# Minibinder edits against NudC domain-containing protein 2

The target is NudC domain-containing protein 2, and the binder is an 86-residue minibinder.

Target sequence: MSAPVEERSGVVPCGTPWGQWYQTLEEVFIEVQVPPGTRAQDIRCDLQSRHVALAVGGREILKGKLFDSTIADEGTWTLEDRKMVRIVLTKTKRDAANCWTSLLESEYTADPWVQDQMQRKLTLERFQKENPGFDFSGAEISGNYTKGGPDFSNLEK

Starting binder sequence: SEKSEEEIKEEILELFRENKKKILALAKELLEQAKREGYPDGVKLRFPMGGLEVYIFIYPKSAKDYPDVSDLELNSKDFIVKIYVQ

Structure prediction before any mutation:
């Protein structure tokens, strides 16, 4: 069993067999765990506007048509700490209404609860960008909204 | 030179009052997102501001459980936003 992928603060990750992916208004992040000792020369990464392919040591890790289009010239990848390949894609549609629900058209789909959390975070991010007097970067969304009503039990009178 | 908690709280509440229309629009969007998932109908946000904790409770007027108390209440036709600062 491989070590769990470290959760990034302020994002809602979608777990996959090889790591995780997550998004912001403007970007999609793909984080792939690789064997210790992997070198950059062992990595083939092809990033196109609507397509991604990654192979490590000659083994295909992921390949397919992205959920939505990206700006091909802005796609990048790095090998971090010699343990993880991180791909950064720039969305062409950067509105909160364009939340990706899967990484590829038919693969790595977030479950309904994760999809809801992703959407809510993007909505808050957009609001904060449009209204810089508000800072929701530390916001906690609770009340288990996708499974129940708000939790008022901690509110005192 | 230091603002009291009450002064900080009033500044926070005034920020929400001054942006009432935008806050109601945000609240409507968050509530509608939850409805699309087929789940119950309240959203709670908690975040720090000015060293205090701000709670925002968003729920449709048909909801049965909601706080009696708030420092500021913003009303829409179909839902209520209650803001509490402590």
């Amino acid at each position: 069993m491989s070590a769990p992928v470290e959760e990034r603060s302020g994002v809602v990750p979608c777990g996959t067999p090889w790591g995780q992916w997550y998004q912001t208004l403007e970007e999609v992040f793909i984080e792939v765990q690789v064997p210790p000792g992997t070198r950059a020369q062992d990595i083939r990464c092809d990033l196109q506007s609507r397509h991604v392919a990654l192979a490590v040591g000659g083994r295909e890790i992921l390949k397919g048509k992205l959920f939505d289009s990206t700006i091909a010239d802005e796609g990048t990848w790095t090998l971090e700490d010699r343990k993880m390949v991180r791909i950064v894609l720039t969305k062409t549609k950067r509105d909160a209404a364009n939340c990706w629900t899967s990484l590829l058209e038919s693969e790595y789909t977030a479950d309904p609860w994760v999809q809801d959390q992703m959407q809510r975070k993007l909505t808050l991010e957009r609001f904060q960008k449009e209204n810089p007097g508000f800072d929701f970067s530390g916001a906690e969304i609770s009340g288990n909204y996708t499974k129940g009503g708000p939790d008022f039990s901690n509110l005192e009178k | 030179s230091e603002k009291s908690e009450e002064e900080i709280k009033e500044e926070i509440l005034e920020l929400f009052r001054e942006n009432k229309k935008k806050i109601l629009a945000l609240a409507k969007e968050l509530l509608e997102q939850a409805k699309r998932e087929g789940y119950p109908d309240g959203v709670k946000l908690r975040f720090p501001m000015g060293g205090l904790e701000v709670y925002i409770f968003i729920y449709p007027k048909s909801a049965k459980d909601y706080p009696d108390v708030s420092d500021l209440e913003l009303n829409s036709k179909d839902f209520i936003v209650k803001i509490y600062v402590q």

The site on the target comprises a helical stretch from P112 to F127, a loop containing F134 and F136, a short strand from E140 to S142, and a tail running to K157. The binder meets it mainly with its first helix and first strand.

Nothing here is measured: all structures and outcomes are computed predictions. Each variant is made from, and compared with, the working design, meaning the best design up to that point. Edits always refer to binder residues.

## F16→E

F16, in the binder's first helix, rests against target F134. Per the model, binding after F16→E moves sharply downward, and the edit is dropped. No reliable bound arrangement emerges, so E16 has no contacts to inspect. A charged carboxylate is probably a poor substitute for a ring beside an aromatic partner, and the binder's own packing may suffer too.

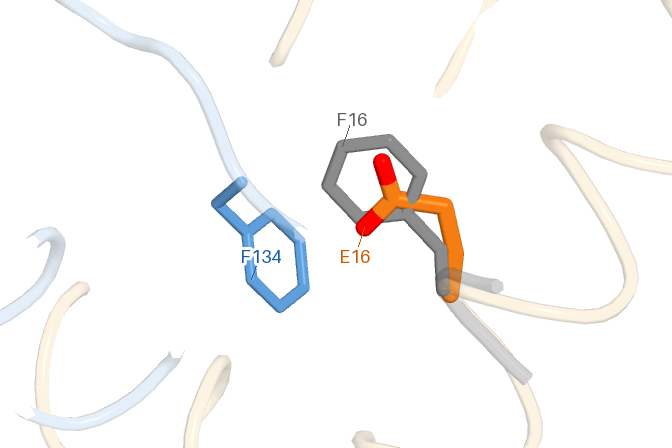
F16→E beside target F134, with the old side chain in gray, the new one in orange and the target in blue. Each close-up shows one of several predicted models, with close polar atoms joined by dashes; the description keeps to bonds found in a majority of the models.

## L26→V

Farther along that helix, L26 nestles among target L124, F127 and F136. Introduced into the working design, L26→V produces a large predicted loss in binding and is set aside. The model cannot place this binder with confidence. Valine is still hydrophobic, but it is shorter and less suited to helices, so reach and shape likely matter here.

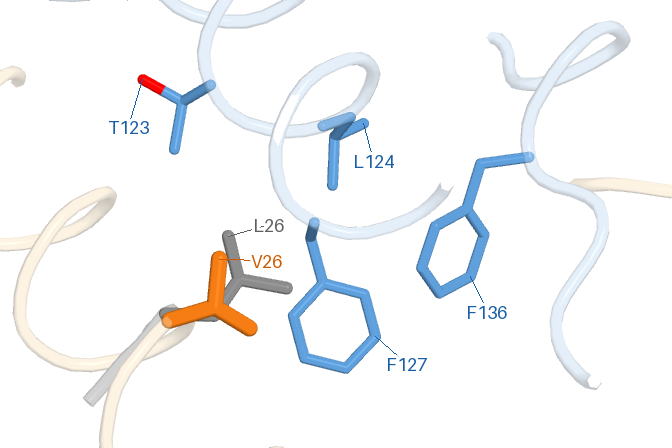
L26→V with target T123, L124, F127 and F136.

## I23→P

Binder I23, also in the first helix, lies against target F127 and F134. The predicted verdict on I23→P is a severely impaired binder, which is not kept. Again there is no dependable model of the complex. Proline lacks the backbone NH needed for helical hydrogen bonding, so it probably distorts the helix as well as removing a hydrophobic contact.

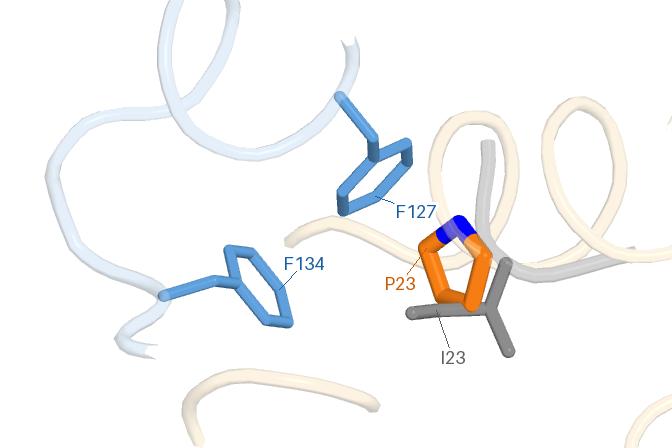
I23→P with target F127 and F134.

## K35→M

K35 belongs to the first helix but has no persistent contact with the target. As a result of K35→M, predicted affinity holds, and the working design keeps lysine. Methionine finds no lasting partner either, which likely explains why removing the charge matters so little.

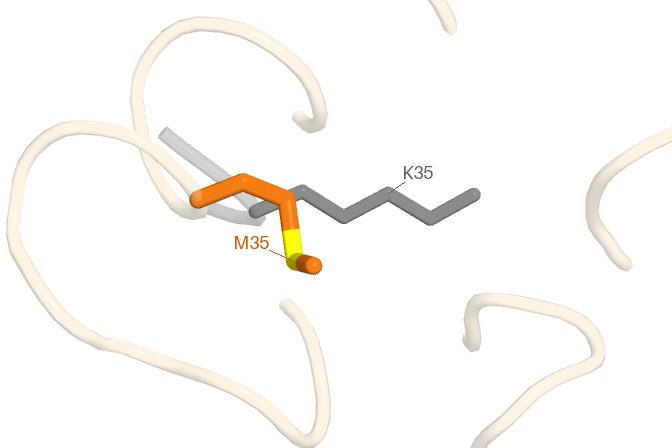
K35→M, with no target residue near enough to be drawn.

## E37→R

Near the end of the first helix, binder E37 sits against target D116. Modelled binding after E37→R moves upward, and this variant becomes the working design. R37 touches the same aspartate, with no salt bridge evident at this stage. The likely benefit is electrostatic, as a positive side chain replaces a negative one beside an acidic residue.

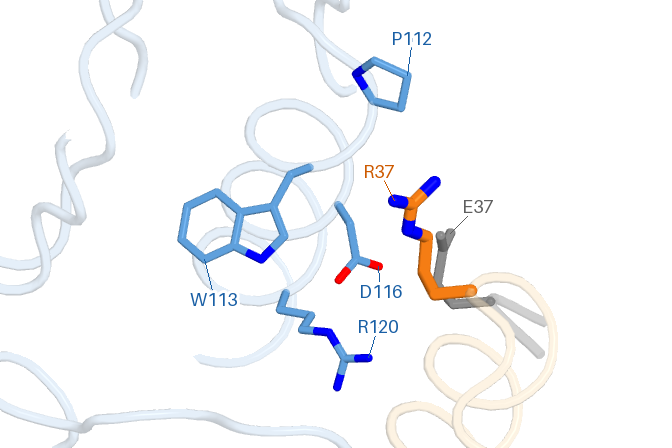
E37→R with target P112, W113, D116 and R120.

## K44→Q

K44, in the binder's first strand, makes a backbone-to-backbone hydrogen bond with target S142. K44→Q produces no net change in predicted binding and is not adopted. Q44 retains the bond, while binder V69 picks up a contact with target L155. A main-chain bond plausibly has little need for any particular side chain.

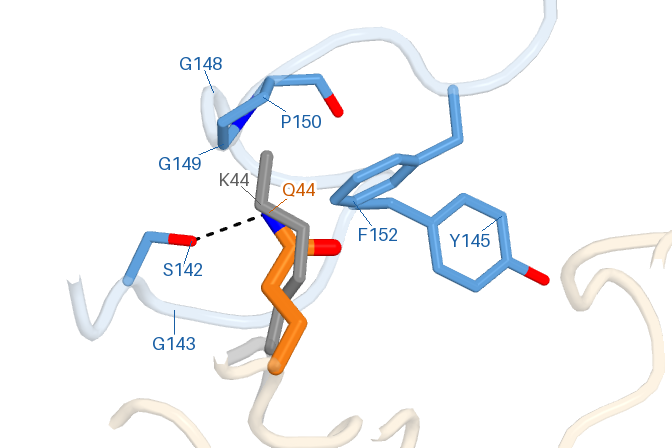
K44→Q with target S142, Y145, P150, F152 and nearby glycines.

## K44→H

This edit puts histidine in place of the same lysine, whose backbone pairs with target S142. The model's verdict is an equivalent binder, so K44 stays. H44 preserves the pairing and leans against target Y145 and F152, and binder Q86 gains a hydrogen bond to the backbone of target E156. These additions bring no evident benefit, suggesting that the backbone bond is what counts here.

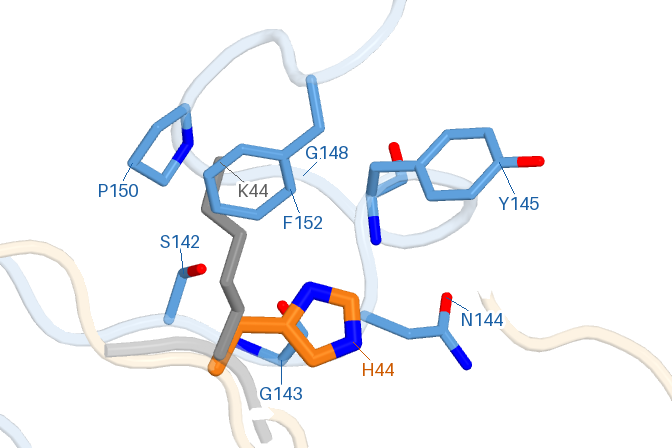
K44→H with target residues including S142, Y145, P150 and F152.

## Q33→I

Binder Q33, in the first helix, touches target Q119 and hydrogen-bonds to T123. With Q33→I, predicted affinity increases, and the edit joins R37 in the working design. I33 gives up the hydrogen bond but fits against target D116, Q119 and R120, and binder R37 now forms a salt bridge with D116. Polar residues have nonpolar carbons too, and isoleucine probably covers these while helping to seat the neighboring arginine.

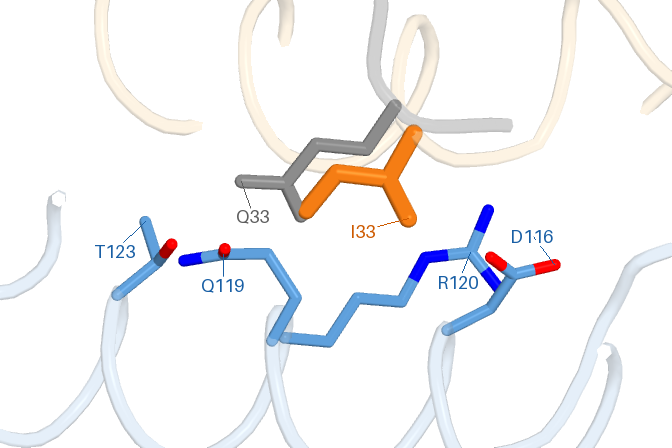
Q33→I with target D116, Q119, R120 and T123.

## I33→D/P40→Y/Y59→L/D65→Y

Binder I33 contacts target D116, Q119 and R120, and P40, in a loop, contacts Y145. Y59 in the second strand and D65 in a loop have no regular partners. Computed binding after these edits falls steeply, and none is kept.

D33 touches Q119 and hydrogen-bonds to T123, much as glutamine does. Y40, L59 and Y65 only graze target N144, P150 and F152, respectively. Binder R37 trades target P112 for Q115, and binder Y39 meets Y145. Putting an acid near D116 at the expense of isoleucine's packing is a plausible cause, though the edits are not separated.

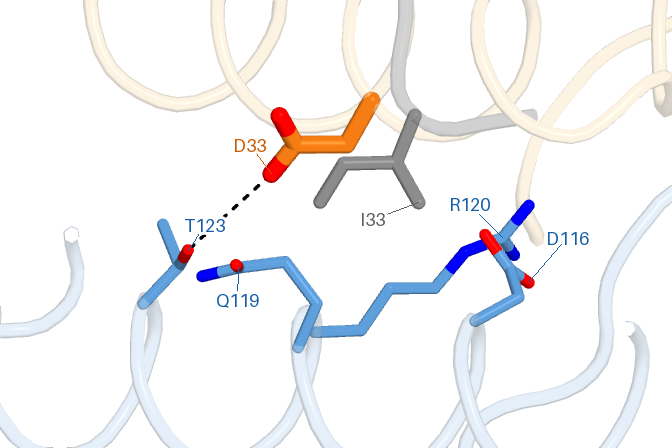
I33→D with target D116, Q119, R120 and T123.

## K44→E

In the current working design, K44 touches target P150 besides pairing with S142. Introducing K44→E leaves predicted binding about level, and lysine remains. E44 keeps the pairing, hydrogen-bonds to the backbone of target T146 and touches F152 instead of P150. Even charge reversal is tolerated, again consistent with a main-chain role.

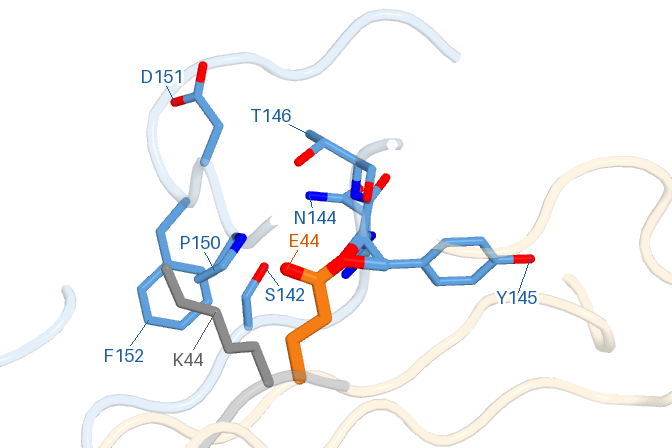
K44→E with target residues including S142, T146, P150 and F152.

## L31→V/P40→F/L45→Y/Y84→V

Binder L31, in the first helix, brushes target R120, and P40 rests on Y145. L45, in the first strand, contacts L124 and I141, while Y84, in the fourth, has no stable contact at this point. The predicted verdict is a comparable binder, and the working design is unchanged.

V31 has no lasting partner, F40 skims target N144, Y45 keeps leucine's partners and V84 reaches L155. Binder Y55 and Q86 gain contacts around target N154 and L155, while binder L26 loses F136. There seems to be room for a ring at position 45, although gains and losses may be cancelling.

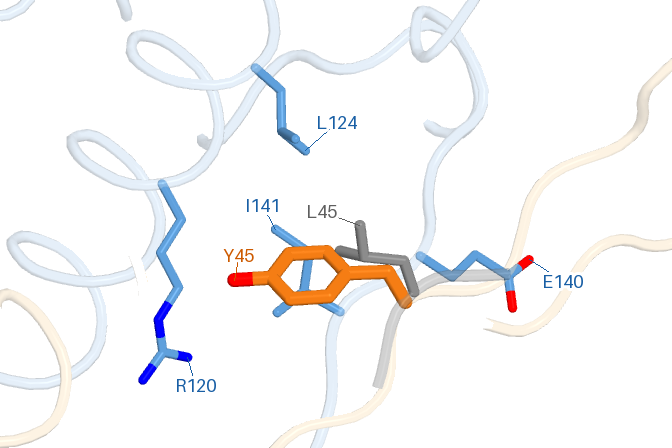
L45→Y with target R120, L124, E140 and I141.

## L15→S/K22→M/V43→S/Q86→N

In the first helix, L15 contacts target F134, and K22 lies along F127 and hydrogen-bonds to N131. V43, in the first strand, lightly touches R120, I141 to G143 and P150. Terminal Q86 has no consistent partner. As a result of these edits, predicted affinity decreases, and they are discarded.

S15 still meets F134, and M22 spreads over F127, N131, F134 and F136 without the hydrogen bond. S43 hydrogen-bonds to R120, and N86 grazes N154. Binder A25, E29 and M49 gain contacts with the target's phenylalanines, but I23 loses F127 and R37 loses its salt bridge. The new contacts apparently fail to offset the lost ones, though no single edit can be blamed.

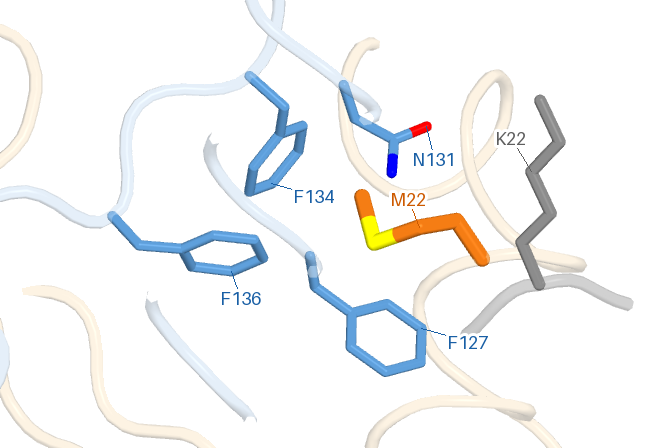
K22→M with target F127, N131, F134 and F136.

## P40→E/V43→L/K44→Q/S76→A

Binder P40 touches target Y145, V43 makes only glancing contacts around R120 and the target strand, and K44 pairs with S142 and touches P150. S76, in a loop, has no steady partner. Per the model, binding rises, and the whole set enters the working design.

L43 settles against R120, Q44 keeps lysine's contacts, and neither E40 nor A76 holds on to the target. Binder Y39 takes over the contact with Y145. Leucine's extra reach is a plausible contributor, especially as K44→Q alone is neutral in an earlier design, but the credit belongs to the group.

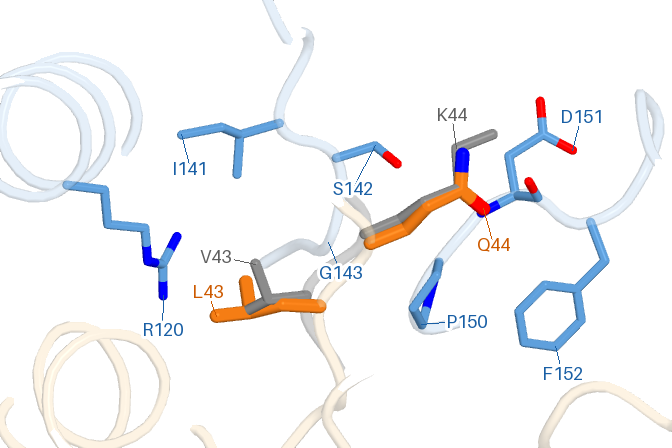
K44→Q and V43→L with target residues including R120, I141, S142 and P150.

## I33→Q

This edit restores the starting residue where binder I33 lies against target D116, Q119 and R120. It produces a loss in predicted binding, so isoleucine stays. Q33 touches Q119 and regains its hydrogen bond to T123, but binder L30 loses a backbone hydrogen bond to R120, and R37 loses P112. In this setting too, isoleucine's fit appears to be worth more than glutamine's hydrogen bond.

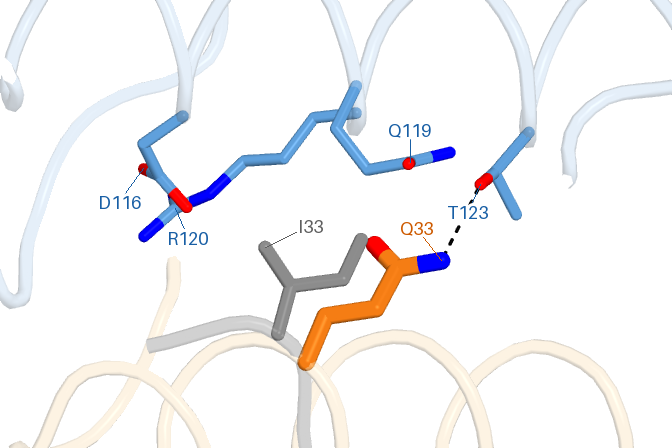
I33→Q with target D116, Q119, R120 and T123.

## L45→F/R46→P/F47→I/Y55→H

Along the binder's first strand, L45 contacts target L124 and I141, R46 makes a backbone hydrogen bond and a salt bridge with E140, and F47 contacts F136 and A139. Y55, in the second strand, touches L155. The computed verdict is an impaired binder, and the edits are not retained.

F45 adds F136 and A139, I47 keeps only F136, and H55 still meets L155. P46 merely brushes A139 and E140. Binder L30 and L43 gain I141 while losing interactions with R120, and Q44 gains F152. Proline, with neither a backbone NH nor a charge, is a likely culprit, but it is not tested alone.

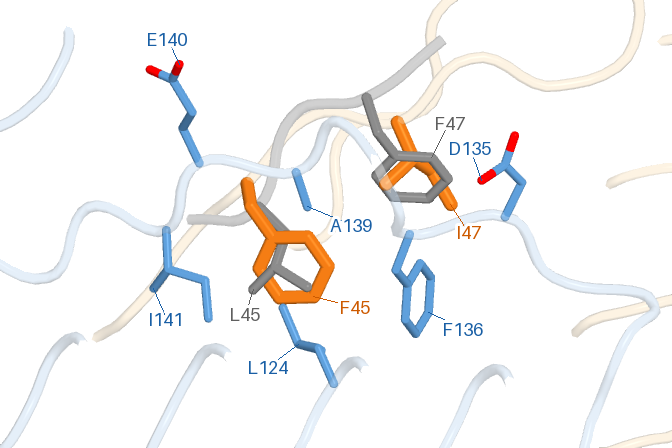
L45→F and F47→I with target residues including L124, F136, A139 and I141.

## I33→L/L43→V/Q44→K/D68→K

Binder I33 contacts target D116, Q119 and R120, L43 contacts R120, and Q44 pairs with S142 and touches P150. D68, in a loop, grazes K157. With these edits, predicted affinity decreases greatly, and the working design stands.

L33 no longer touches D116, V43 only skims the target strand and nearby loop, and K44 keeps glutamine's contacts. K68 brushes target E156, which binder V69 also meets. Binder L30 loses its hold on R120, and R37 its salt bridge. Loosening around D116 and R120 may explain the drop, though individual effects are unresolved.

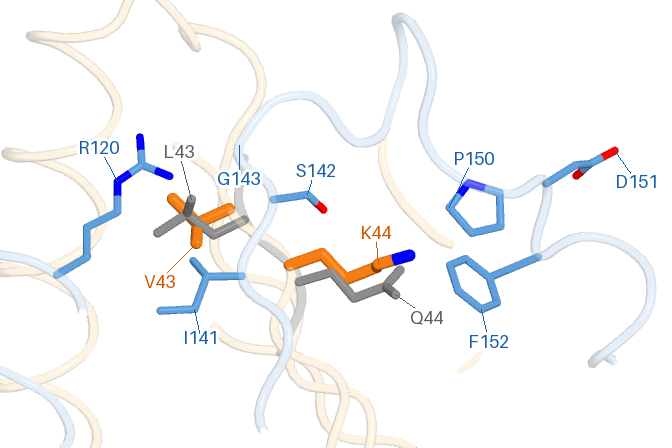
Q44→K and L43→V with target residues including R120, I141, S142 and P150.

## The resulting design

The best design overall carries Q33→I/E37→R/P40→E/V43→L/K44→Q/S76→A. It is predicted to bind far better than the starting design, with a confidently modelled interface.

Final binder sequence: SEKSEEEIKEEILELFRENKKKILALAKELLEIAKRRGYEDGLQLRFPMGGLEVYIFIYPKSAKDYPDVSDLELNAKDFIVKIYVQ

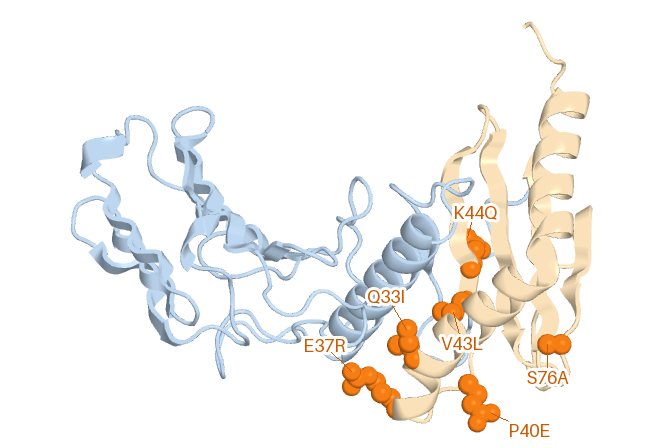
The whole final complex, with the target in pale blue, the binder in pale orange and side chains that differ from the start as orange spheres.

## What this target wants from a binder

The predictions favor an intact helix presenting large hydrophobic side chains to target L124, F127, F134 and F136. Binder F16, I23 and L26 are central, with L15, N19 and K22 alongside. Farther along, E29 pairs with target R126 and L30 rests on R120 and T123. Near target D116, the model prefers isoleucine to glutamine at binder position 33, and arginine to glutamate at 37.

The predictions also favor a strand whose backbone pairs with target S142 and E140 through binder positions 44 and 46. Position 44 accepts varied polar or charged side chains, while R46 adds a salt bridge. Hydrophobic L43, L45 and F47 flank this pairing, though their separate contributions are untested. Binder Y55, F57, P67, Y84 and Q86 meet the target's tail, where added contacts do not by themselves signal better predicted binding.

On this evidence, the changes to avoid are an acid at 16, a shorter side chain at 26, proline within the helix or probably the paired strand, and combinations that loosen the contacts with target D116 and R120.